# Minibinder design against a type IV Mrr restriction endonuclease domain-containing protein

The starting design is a 75-residue helical minibinder that rests helices 1 and 3 against its target, a type IV Mrr restriction endonuclease domain-containing protein. All structures and outcomes here are computed, and none rests on a binding measurement.

Target sequence: MQEFKVERIIKEWFKKRGYIVEEEFLGPGGNKIDMRARKNQEQWIVEAKGDYDRNTAQYQVNFDTGIGQLVKSISTVNENISYAICIPFTRTEQHKRLSYRLILPKYSESIVFERLNINLILIRDDRSVEVVESKNVRKFLKNLKKSQKS

Starting design: SLSYRDKLGMLYAKVLRDFYAVAKNVKDKKAIKEVEDQFAEVYKLLINPKVSDDEVDAALDELQDKVDDFIDKFS

The predicted pose of the binder on its target:
């Protein structure tokens, strides 16, 4: 799934939930933010990443880049601000495409998601949206790692 | 800024280039024509303002899958 489709899906998902969505704006220190969703006192800052046609190393670089972009947006520790990286979690057997599923277990021991309130937003094959809350990311990644051993 | 339809048009052009990068060396003319016919059908949807972005997106997904299968077979 191309990144611009990931962006459209997550934007519409937040809008349907009553959020005001802003795209491609300047945050603290002039850092460009892909998407901000606001509702009442709740705020989400979201980086969207698409699938790649190349190799596992490119998926790793793309995911790490998305995390780095989120980290640049963190000016304070604020419980009302949720950060998220949004990725397709789809299987493409016809083209032998790789997926973020292959690189995500490498983060199974990281505390960074919980400590910085970084959530995972997964876009499934049917374009449905699943949120893995920051406090549950480590458990999710450990379960993903176990399922790949069998 | 580019519309979603414009981005779908840019993806169509990329898929077309990827297809012919392989197809230029392929002797199976029937296989080439089958994919070319689907490019023509998707193009009609892409340029029609009465067709929704969701309909064009779905058609382009099917075309992408067909091109991916062609590339896997012949490269």
């Amino acid at each position: 799934m191309q990144e611009f489709k990931v962006e459209r899906i997550i934007k519409e998902w937040f809008k349907k939930r009553g959020y005001i969505v802003e795209e491609e704006f300047l945050g603290p220190g002039g850092n460009k933010i892909d998407m901000r969703a606001r509702k009442n006192q709740e705020q989400w800052i979201v980086e969207a990443k698409g699938d790649y046609d190349r190799n596992t190393a490119q998926y790793q670089v793309n995911f790490d880049t998305g995390i780095g972009q989120l980290v640049k947006s963190i000016s304070t520790v604020n419980e009302n601000i949720s950060y998220a990286i949004c990725i397709p979690f789809t299987r493409t057997e016809q083209h032998k495409r790789l997926s973020y599923r292959l690189i995500l277990p490498k983060y199974s021991e990281s505390i960074v998601f919980e400590r910085l309130n970084i959530n995972l937003i997964l876009i499934r094959d049917d374009r449905s949206v699943e949120v893995v809350e920051s406090k549950n990311v480590r458990k999710f990644l450990k379960n993903l790692k176990k399922s790949q051993k069998s | 800024s580019l519309s979603y339809r414009d981005k779908l048009g840019m993806l169509y052009a990329k898929v077309l280039r990827d297809f012919y990068a392989v197809a230029k060396n392929v002797k199976d003319k029937k296989a080439i024509k089958e994919v070319e016919d689907q490019f023509a059908e998707v193009y009609k949807l892409l340029i029609n303002p009465k067709v929704s972005d969701d309909e064009v997106d779905a058609a382009l997904d099917e075309l992408q899958d067909k091109v991916d299968d062609f590339i896997d077979k012949f490269s």

On binder helix 1, Tyr4, Lys7 and Leu8 gather around target Phe4, with Tyr4 also touching target Arg8. Binder Leu11 lies against target Gln2, and binder Lys14 pairs with target Asp53. Helix 3 presents a row of aspartates: Asp54 pairs with target Arg8, Asp57 and Asp61 with target Lys5 and Arg127, and Asp68 with target Arg97, while Asp72 touches target His95.

All mutations are in the binder. Each variant is made from, and compared with, the working design, meaning the best one so far.

## 1. Ala21Leu and Asp61Glu

Predicted affinity is about the same, and the working design stays. Position 21 makes no lasting contact with either side chain. On helix 3, the longer Glu61 keeps the salt bridge to target Arg127 but loses the one to Lys5, at no evident net cost.

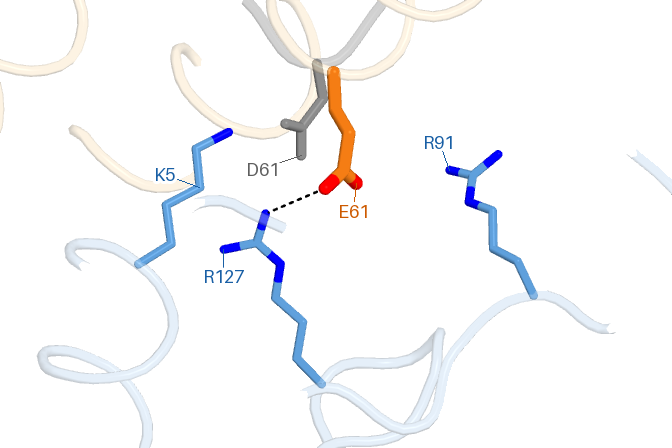
Asp61Glu near target Lys5, Arg91 and Arg127, with the old side chain in gray, the new one in orange and target residues in blue. In every panel, a dashed line is a polar contact in that particular model; only those that persist from model to model count as bonds in the text.

## 2. Tyr4Trp, Lys14Arg and Ser75Gln

This variant has lower predicted affinity and is dropped. It cannot be placed reliably on the target, so its new contacts are unknown. Tyr4 against target Phe4 and Arg8, and Lys14 beside target Asp53, both give way to larger relatives, while Ser75 is off the interface. No single mutation can be blamed.

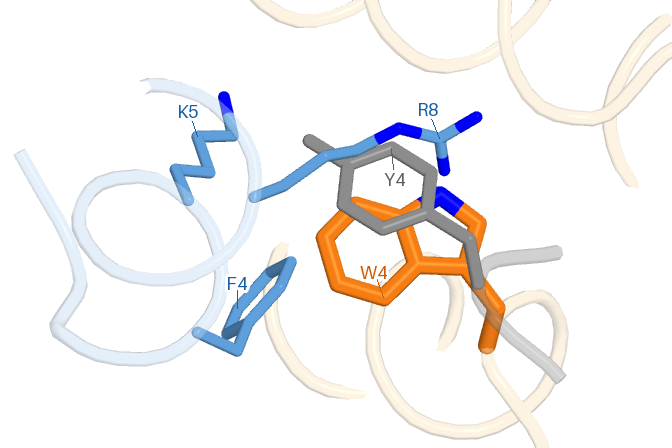
Tyr4Trp beside target Phe4, Lys5 and Arg8.

## 3. Asp57Glu, Ala58Lys and Asp69Glu

Predicted affinity is lower, and the binding mode becomes uncertain. Of these helix 3 residues, only Asp57 has steady contacts, pairing with target Lys5 and Arg127. Glutamate may be too long there, or Lys58 may bring unwelcome positive charge near that basic patch. The mutations are discarded.

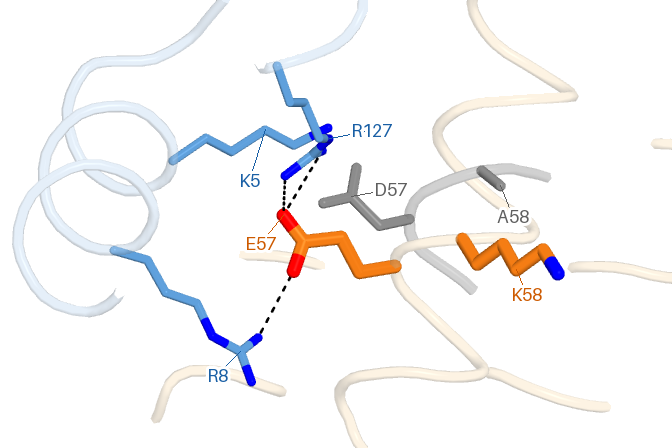
Asp57Glu and Ala58Lys with target Lys5, Arg8 and Arg127.

## 4. Asp18Ser, Gln64Glu and Asp65Asn

Predicted affinity hardly moves, so none is kept. The original residues all lack steady target contacts, as do Ser18 and Asn65. Glu64 gains a salt bridge to target Lys5, perhaps adding little because binder Asp57 and Asp61 already serve that lysine.

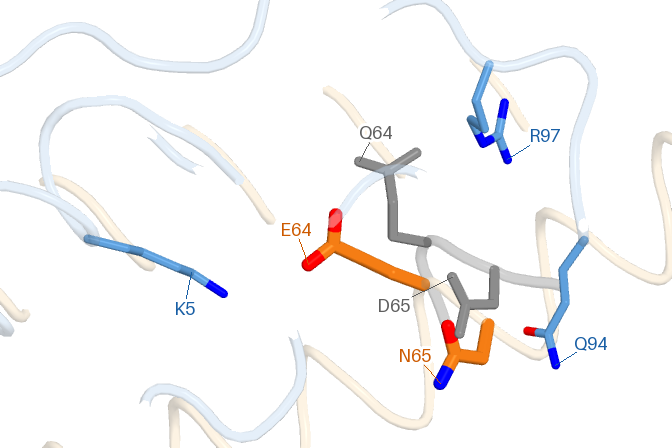
Gln64Glu and Asp65Asn near target Lys5, Gln94 and Arg97.

## 5. Asp54Gly, Gln64Gly and Asp68Glu

The result is lower predicted affinity, and the working design stands. Gly54 removes the acid that pairs with target Arg8, and Glu68 lengthens the one that pairs with target Arg97. The glycines may also loosen helix 3, though no dependable model of the complex is available to check against.

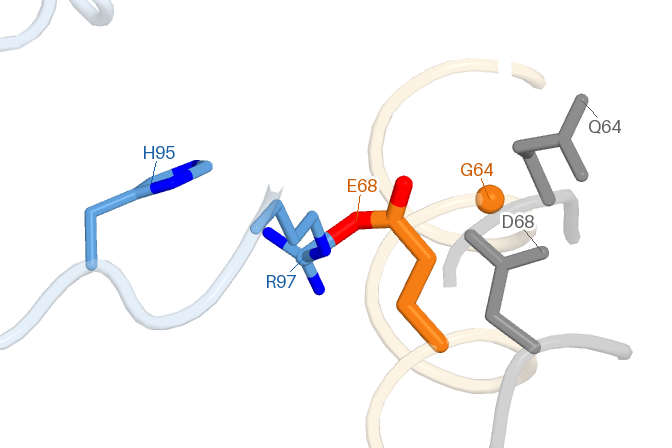
Asp68Glu and Gln64Gly shown with target His95 and Arg97.

## 6. Tyr4His, Lys14Leu and Asp65Tyr

These mutations lower predicted affinity and are not retained. The binder's placement is unresolved. Histidine offers less ring surface than tyrosine to target Phe4 and Arg8, and Leu14 cannot form a salt bridge with target Asp53; either could matter. The replaced Asp65 has no regular partner.

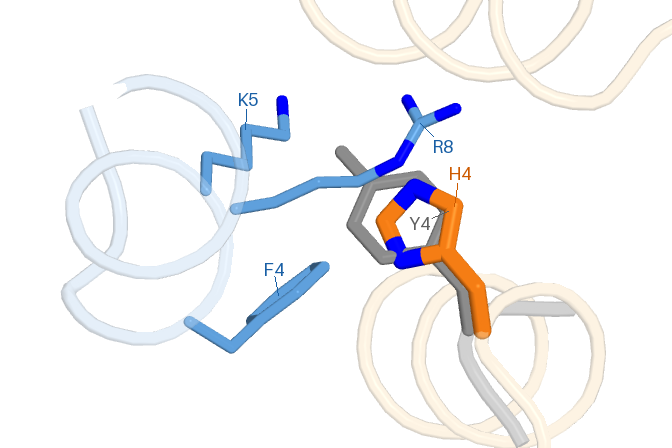
Tyr4His next to target Phe4, Lys5 and Arg8.

## 7. Leu11Gln and Asp68Val

Predicted affinity is higher, and this becomes the working design. Where Leu11 only touches target Gln2, Gln11 also packs against Phe4 and hydrogen bonds to Lys5. Val68 gives up the aspartate's salt bridge to target Arg97 and lies against target Tyr52, whose ring suits a nonpolar neighbor.

Other contacts shift too. Binder Lys14 leaves target Asp53 for Tyr52, binder Asp18 hydrogen bonds to that tyrosine, and binder Asp57 adds a hydrogen bond involving the backbone with target Lys5. The gain may come from this wider rearrangement, and it cannot be divided between the two mutations.

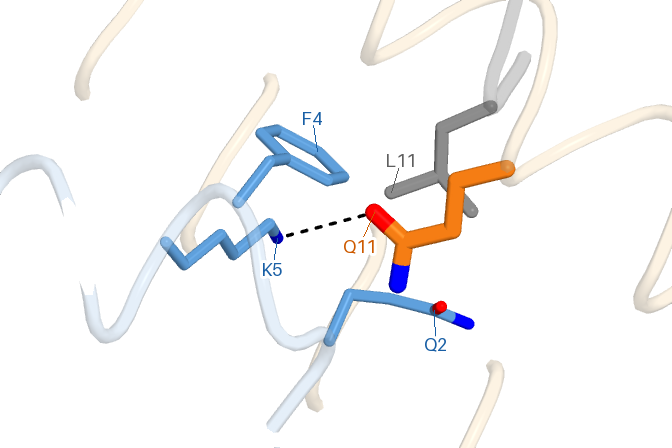
Leu11Gln among target Gln2, Phe4 and Lys5.

## 8. Val15Ile, Gln64Pro and Asp72Ser

Predicted affinity is much lower, and the variant is rejected. In the working design, Val15 and Gln64 now both touch target Tyr52, Gln64 hydrogen bonds to target Gln2, and Asp72 pairs with target Arg97. The variant has no credible placement. Proline probably distorts helix 3, serine removes a charge, and isoleucine may crowd the tyrosine.

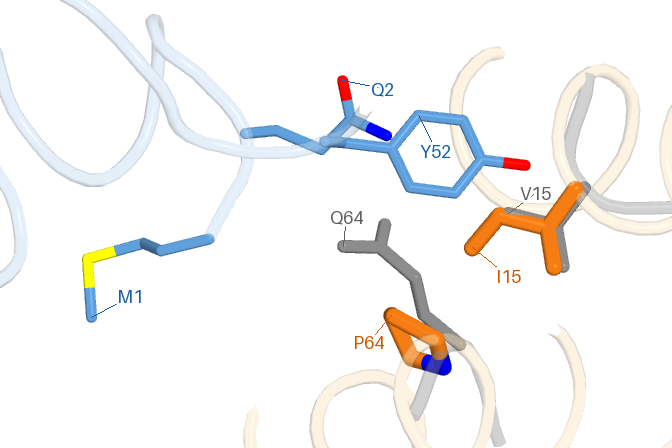
Gln64Pro and Val15Ile, overlaid on the working design's pose, with target Met1, Gln2 and Tyr52.

## 9. Tyr4Arg, Lys14Gly and Asp57Glu

With these three, predicted affinity is lower, so the working design is unchanged. How the variant sits is unclear. Arg4 would put a positive charge beside target Arg8, and Gly14 removes the side chain lying on target Tyr52. Glu57 lengthens an acid that now engages target Lys5, Arg8 and Arg127; as in variant 3, its own effect is not isolated.

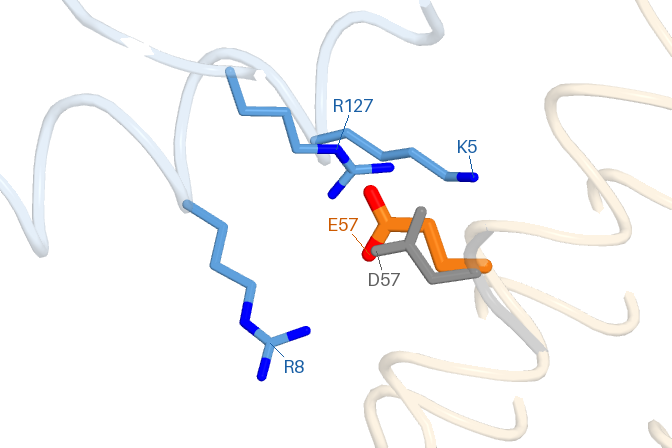
Asp57Glu, superposed on the working design's pose, near target Lys5, Arg8 and Arg127.

## 10. Tyr4His and Val15Ile

The pair gives much lower predicted affinity and is set aside. No trustworthy binding mode emerges. Both helix 1 mutations have appeared in earlier losing variants, and the same readings apply: histidine may cover target Phe4 and Arg8 poorly, and isoleucine may be too bulky against target Tyr52.

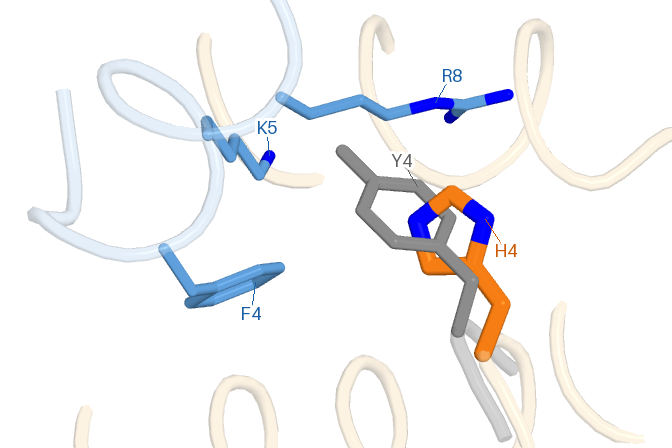
Tyr4His, placed in the working design's pose, with target Phe4, Lys5 and Arg8.

## 11. Tyr4Trp, Phe39Leu and Asp61Glu

This combination has higher predicted affinity, and all three mutations carry forward. Trp4 keeps the tyrosine's contacts with target Phe4 and Arg8, and its broader ring also reaches Lys5. Glu61 holds on to target Lys5, releases Arg127 and touches Met1. Position 39, on helix 2, stays off the interface, and binder Asp54 loses its salt bridge to target Arg8.

The added packing plausibly helps. Yet Trp4 is also in losing variant 2 and Glu61 in neutral variant 1, so their value may depend on the surrounding sequence.

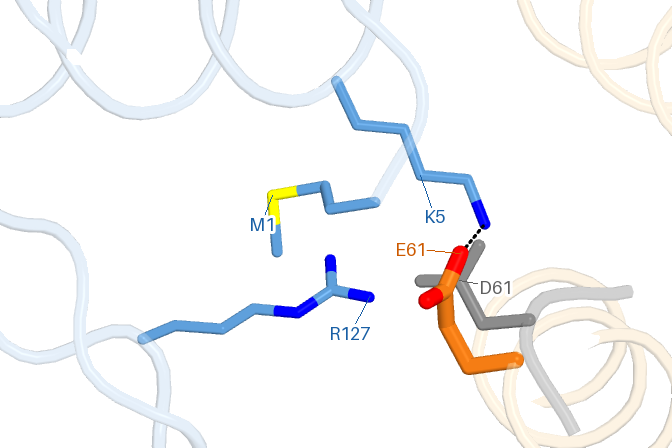
Asp61Glu alongside target Met1, Lys5 and Arg127.

## 12. Asp6Glu, Ala21Leu and Ser75Gln

Predicted affinity is far lower, and nothing is kept. The variant finds no well-defined position, which the earlier contacts do little to explain: Asp6 and Ser75 have no steady partners, and Ala21 only grazes target Arg54. Leucine might crowd that arginine now, although it is tolerated in variant 1, before the interface shifts.

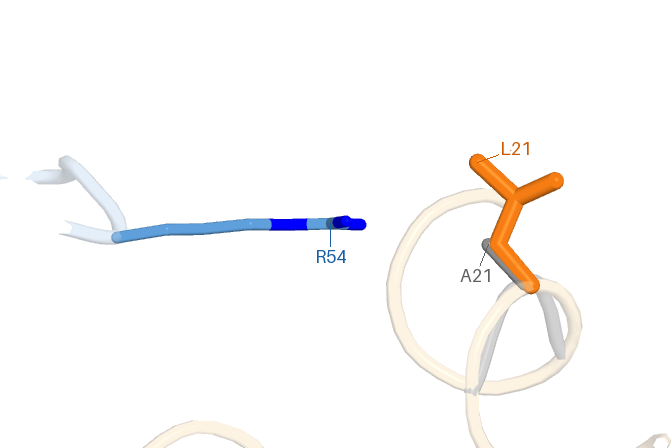
Ala21Leu, overlaid on the working design's pose, beside target Arg54.

## 13. Leu16Lys, Glu62Asp and Ser75Gln

Here predicted affinity is higher, making this the working design. Positions 16 and 62 have no steady target contact before or after, and Gln75, at the binder's C-terminus, merely brushes target Arg54. These contacts do not account for the gain, and Gln75 also occurs in two losing variants.

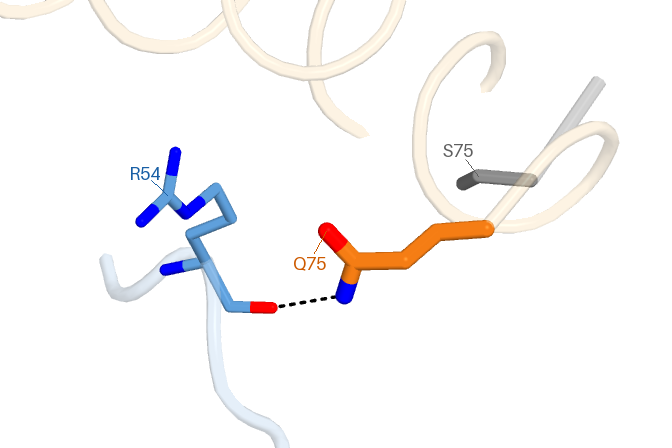
Ser75Gln near target Arg54.

## 14. Trp4Tyr, Gln11Trp and Asp65Asn

A much lower predicted affinity rules this variant out. Its new contacts cannot be established. Tyr4 reverses the enlargement against target Phe4, Lys5 and Arg8, while Trp11 puts a bulky ring where glutamine fits against target Gln2 and Phe4 and hydrogen bonds to Lys5. Since Tyr4 and Asn65 are both accommodated earlier, Trp11 is the likeliest cause.

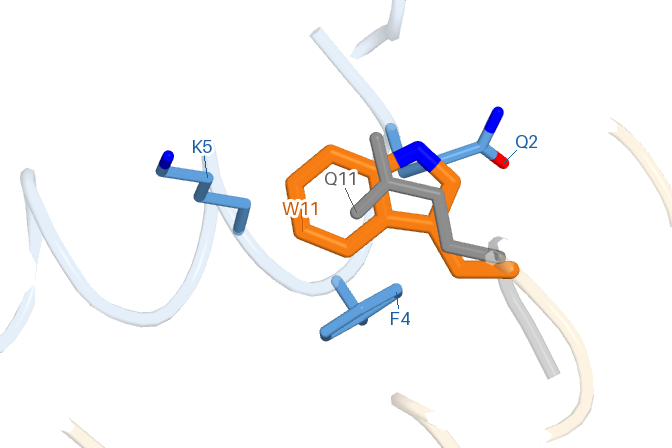
Gln11Trp with target Gln2, Phe4 and Lys5.

## 15. Glu61Val and Gln64Phe

Predicted affinity is far lower, and the working design remains. Valine cannot preserve Glu61's salt bridge to target Lys5. Phenylalanine might pack against target Tyr52, but cannot make Gln64's side-chain hydrogen bond to target Gln2. Losing these polar links may be why no convincing complex is modelled.

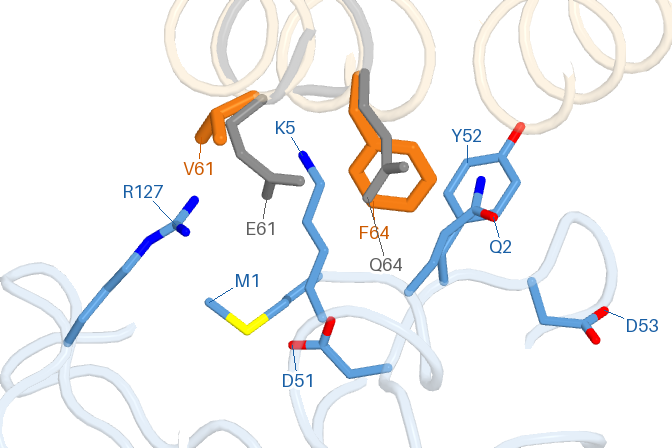
Gln64Phe and Glu61Val, superposed on the working design's pose, with nearby target residues including Gln2, Lys5 and Tyr52.

## 16. Val15Leu, Glu61Lys and Val67Ala

The variant shows much lower predicted affinity and is discarded. Its orientation on the target is uncertain. Lys61 reverses the charge facing target Lys5, probably turning attraction into repulsion. Leu15 also changes the shape presented to target Tyr52, and Ala67 trims a residue at the fringe of that ring.

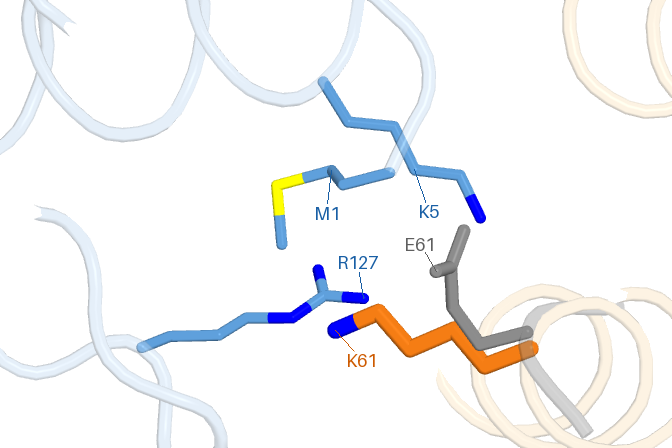
Glu61Lys, placed in the working design's pose, near target Met1, Lys5 and Arg127.

## 17. Asp65Glu and Val68Ile

Predicted affinity is essentially unchanged, and neither mutation is adopted. Glu65 reaches target Arg91 to form a salt bridge that the aspartate lacks. Ile68 keeps the valine's contact with target Tyr52 and extends to Arg91 and Leu98. This edge seems to have spare room, but filling it brings no clear benefit.

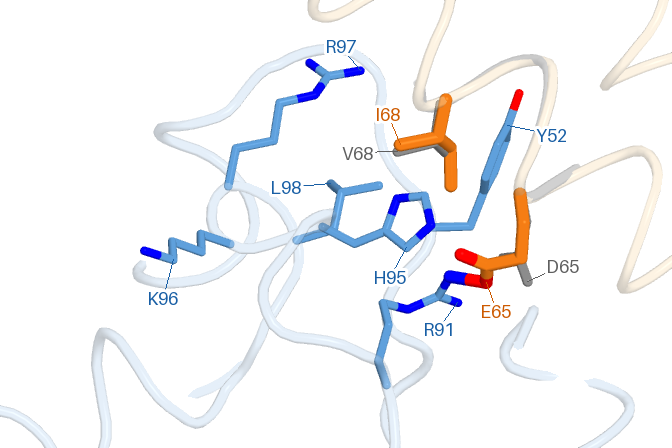
Val68Ile and Asp65Glu with target residues including Tyr52, Arg91 and Leu98.

## 18. Gln11His and Val68Leu

Together these give far lower predicted affinity, and both are dropped. The complex is too uncertain to show new contacts. A rigid histidine may fail to reproduce Gln11's fit against target Gln2 and Phe4 and its hydrogen bond to Lys5. Leucine, which branches farther from the backbone than valine or isoleucine, may meet target Tyr52 less well.

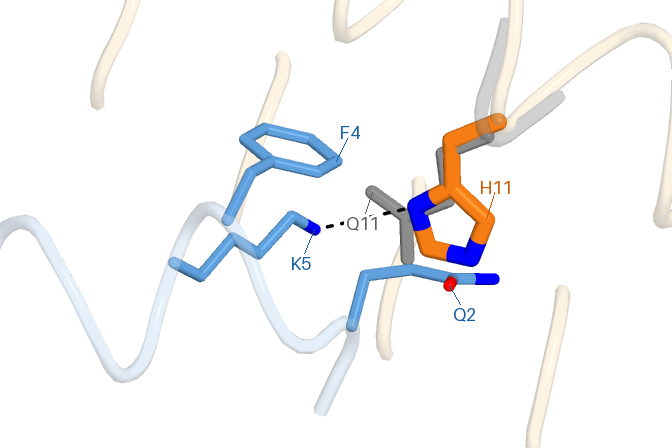
Gln11His against target Gln2, Phe4 and Lys5.

## 19. Val15Ile, Asp18Asn and Gln64Met

Predicted affinity is much lower, leaving the working design in place. All three original residues touch target Tyr52. Asp18 hydrogen bonds to it and lies against target Arg54, while Gln64 hydrogen bonds to target Gln2. No reliable placement is found, possibly because added bulk at 15, lost charge at 18 and lost polarity at 64 upset the fit around the tyrosine.

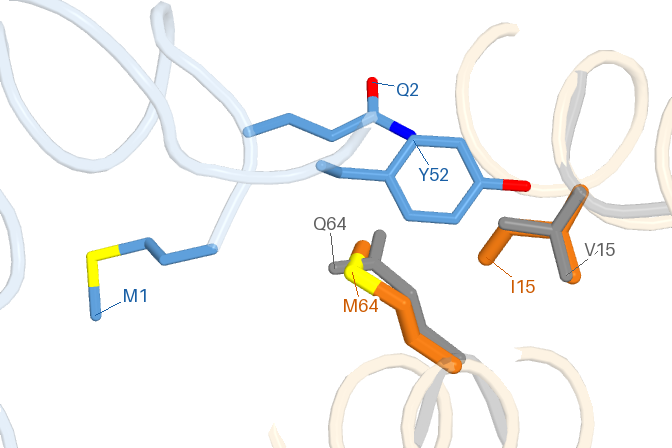
Gln64Met and Val15Ile, overlaid on the working design's pose, with target Met1, Gln2 and Tyr52.

## The final design

The best design is variant 13, with a confidently modelled interface and much higher predicted affinity than the start. It combines Leu11Gln and Asp68Val from variant 7, Tyr4Trp, Phe39Leu and Asp61Glu from variant 11, and its own Leu16Lys, Glu62Asp and Ser75Gln.

Final sequence: SLSWRDKLGMQYAKVKRDFYAVAKNVKDKKAIKEVEDQLAEVYKLLINPKVSDDEVDAALEDLQDKVVDFIDKFQ

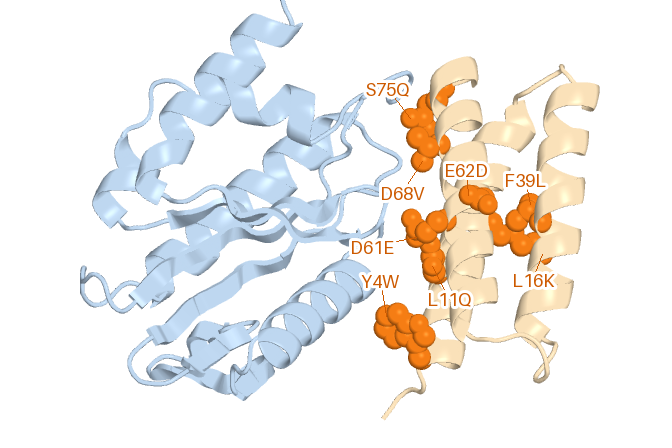
The final complex, with the target in pale blue, the binder in pale orange and side chains that differ from the start as orange spheres.

## What this target wants from a binder

Because every variant combines mutations, preferences at single positions are inferences. Around target Phe4, the predictions favor a large aromatic at binder position 4, backed by Lys7 and Leu8, and a slender, polar glutamine at 11. Facing target Lys5 and Arg127 they favor acids: aspartate at 57, and glutamate or aspartate at 61.

Target Tyr52 is the other center of the modelled interface. The favored binder surrounds it with Lys14, a compact Val15, valine or isoleucine at 68, and the hydrogen-bonding Asp18 and Gln64, the latter bonding to target Gln2. At the edge, binder Ile71 rests on target Arg54 and binder Asp72 pairs with target Arg97.

The predictions argue against histidine or arginine at 4, rings at 11, larger side chains at 15, glutamate at 57, loss of the acid at 61, nonpolar residues at 64, and glycine or proline in the contacting helices. Extra salt bridges from 64 or 65 bring no clear predicted gain.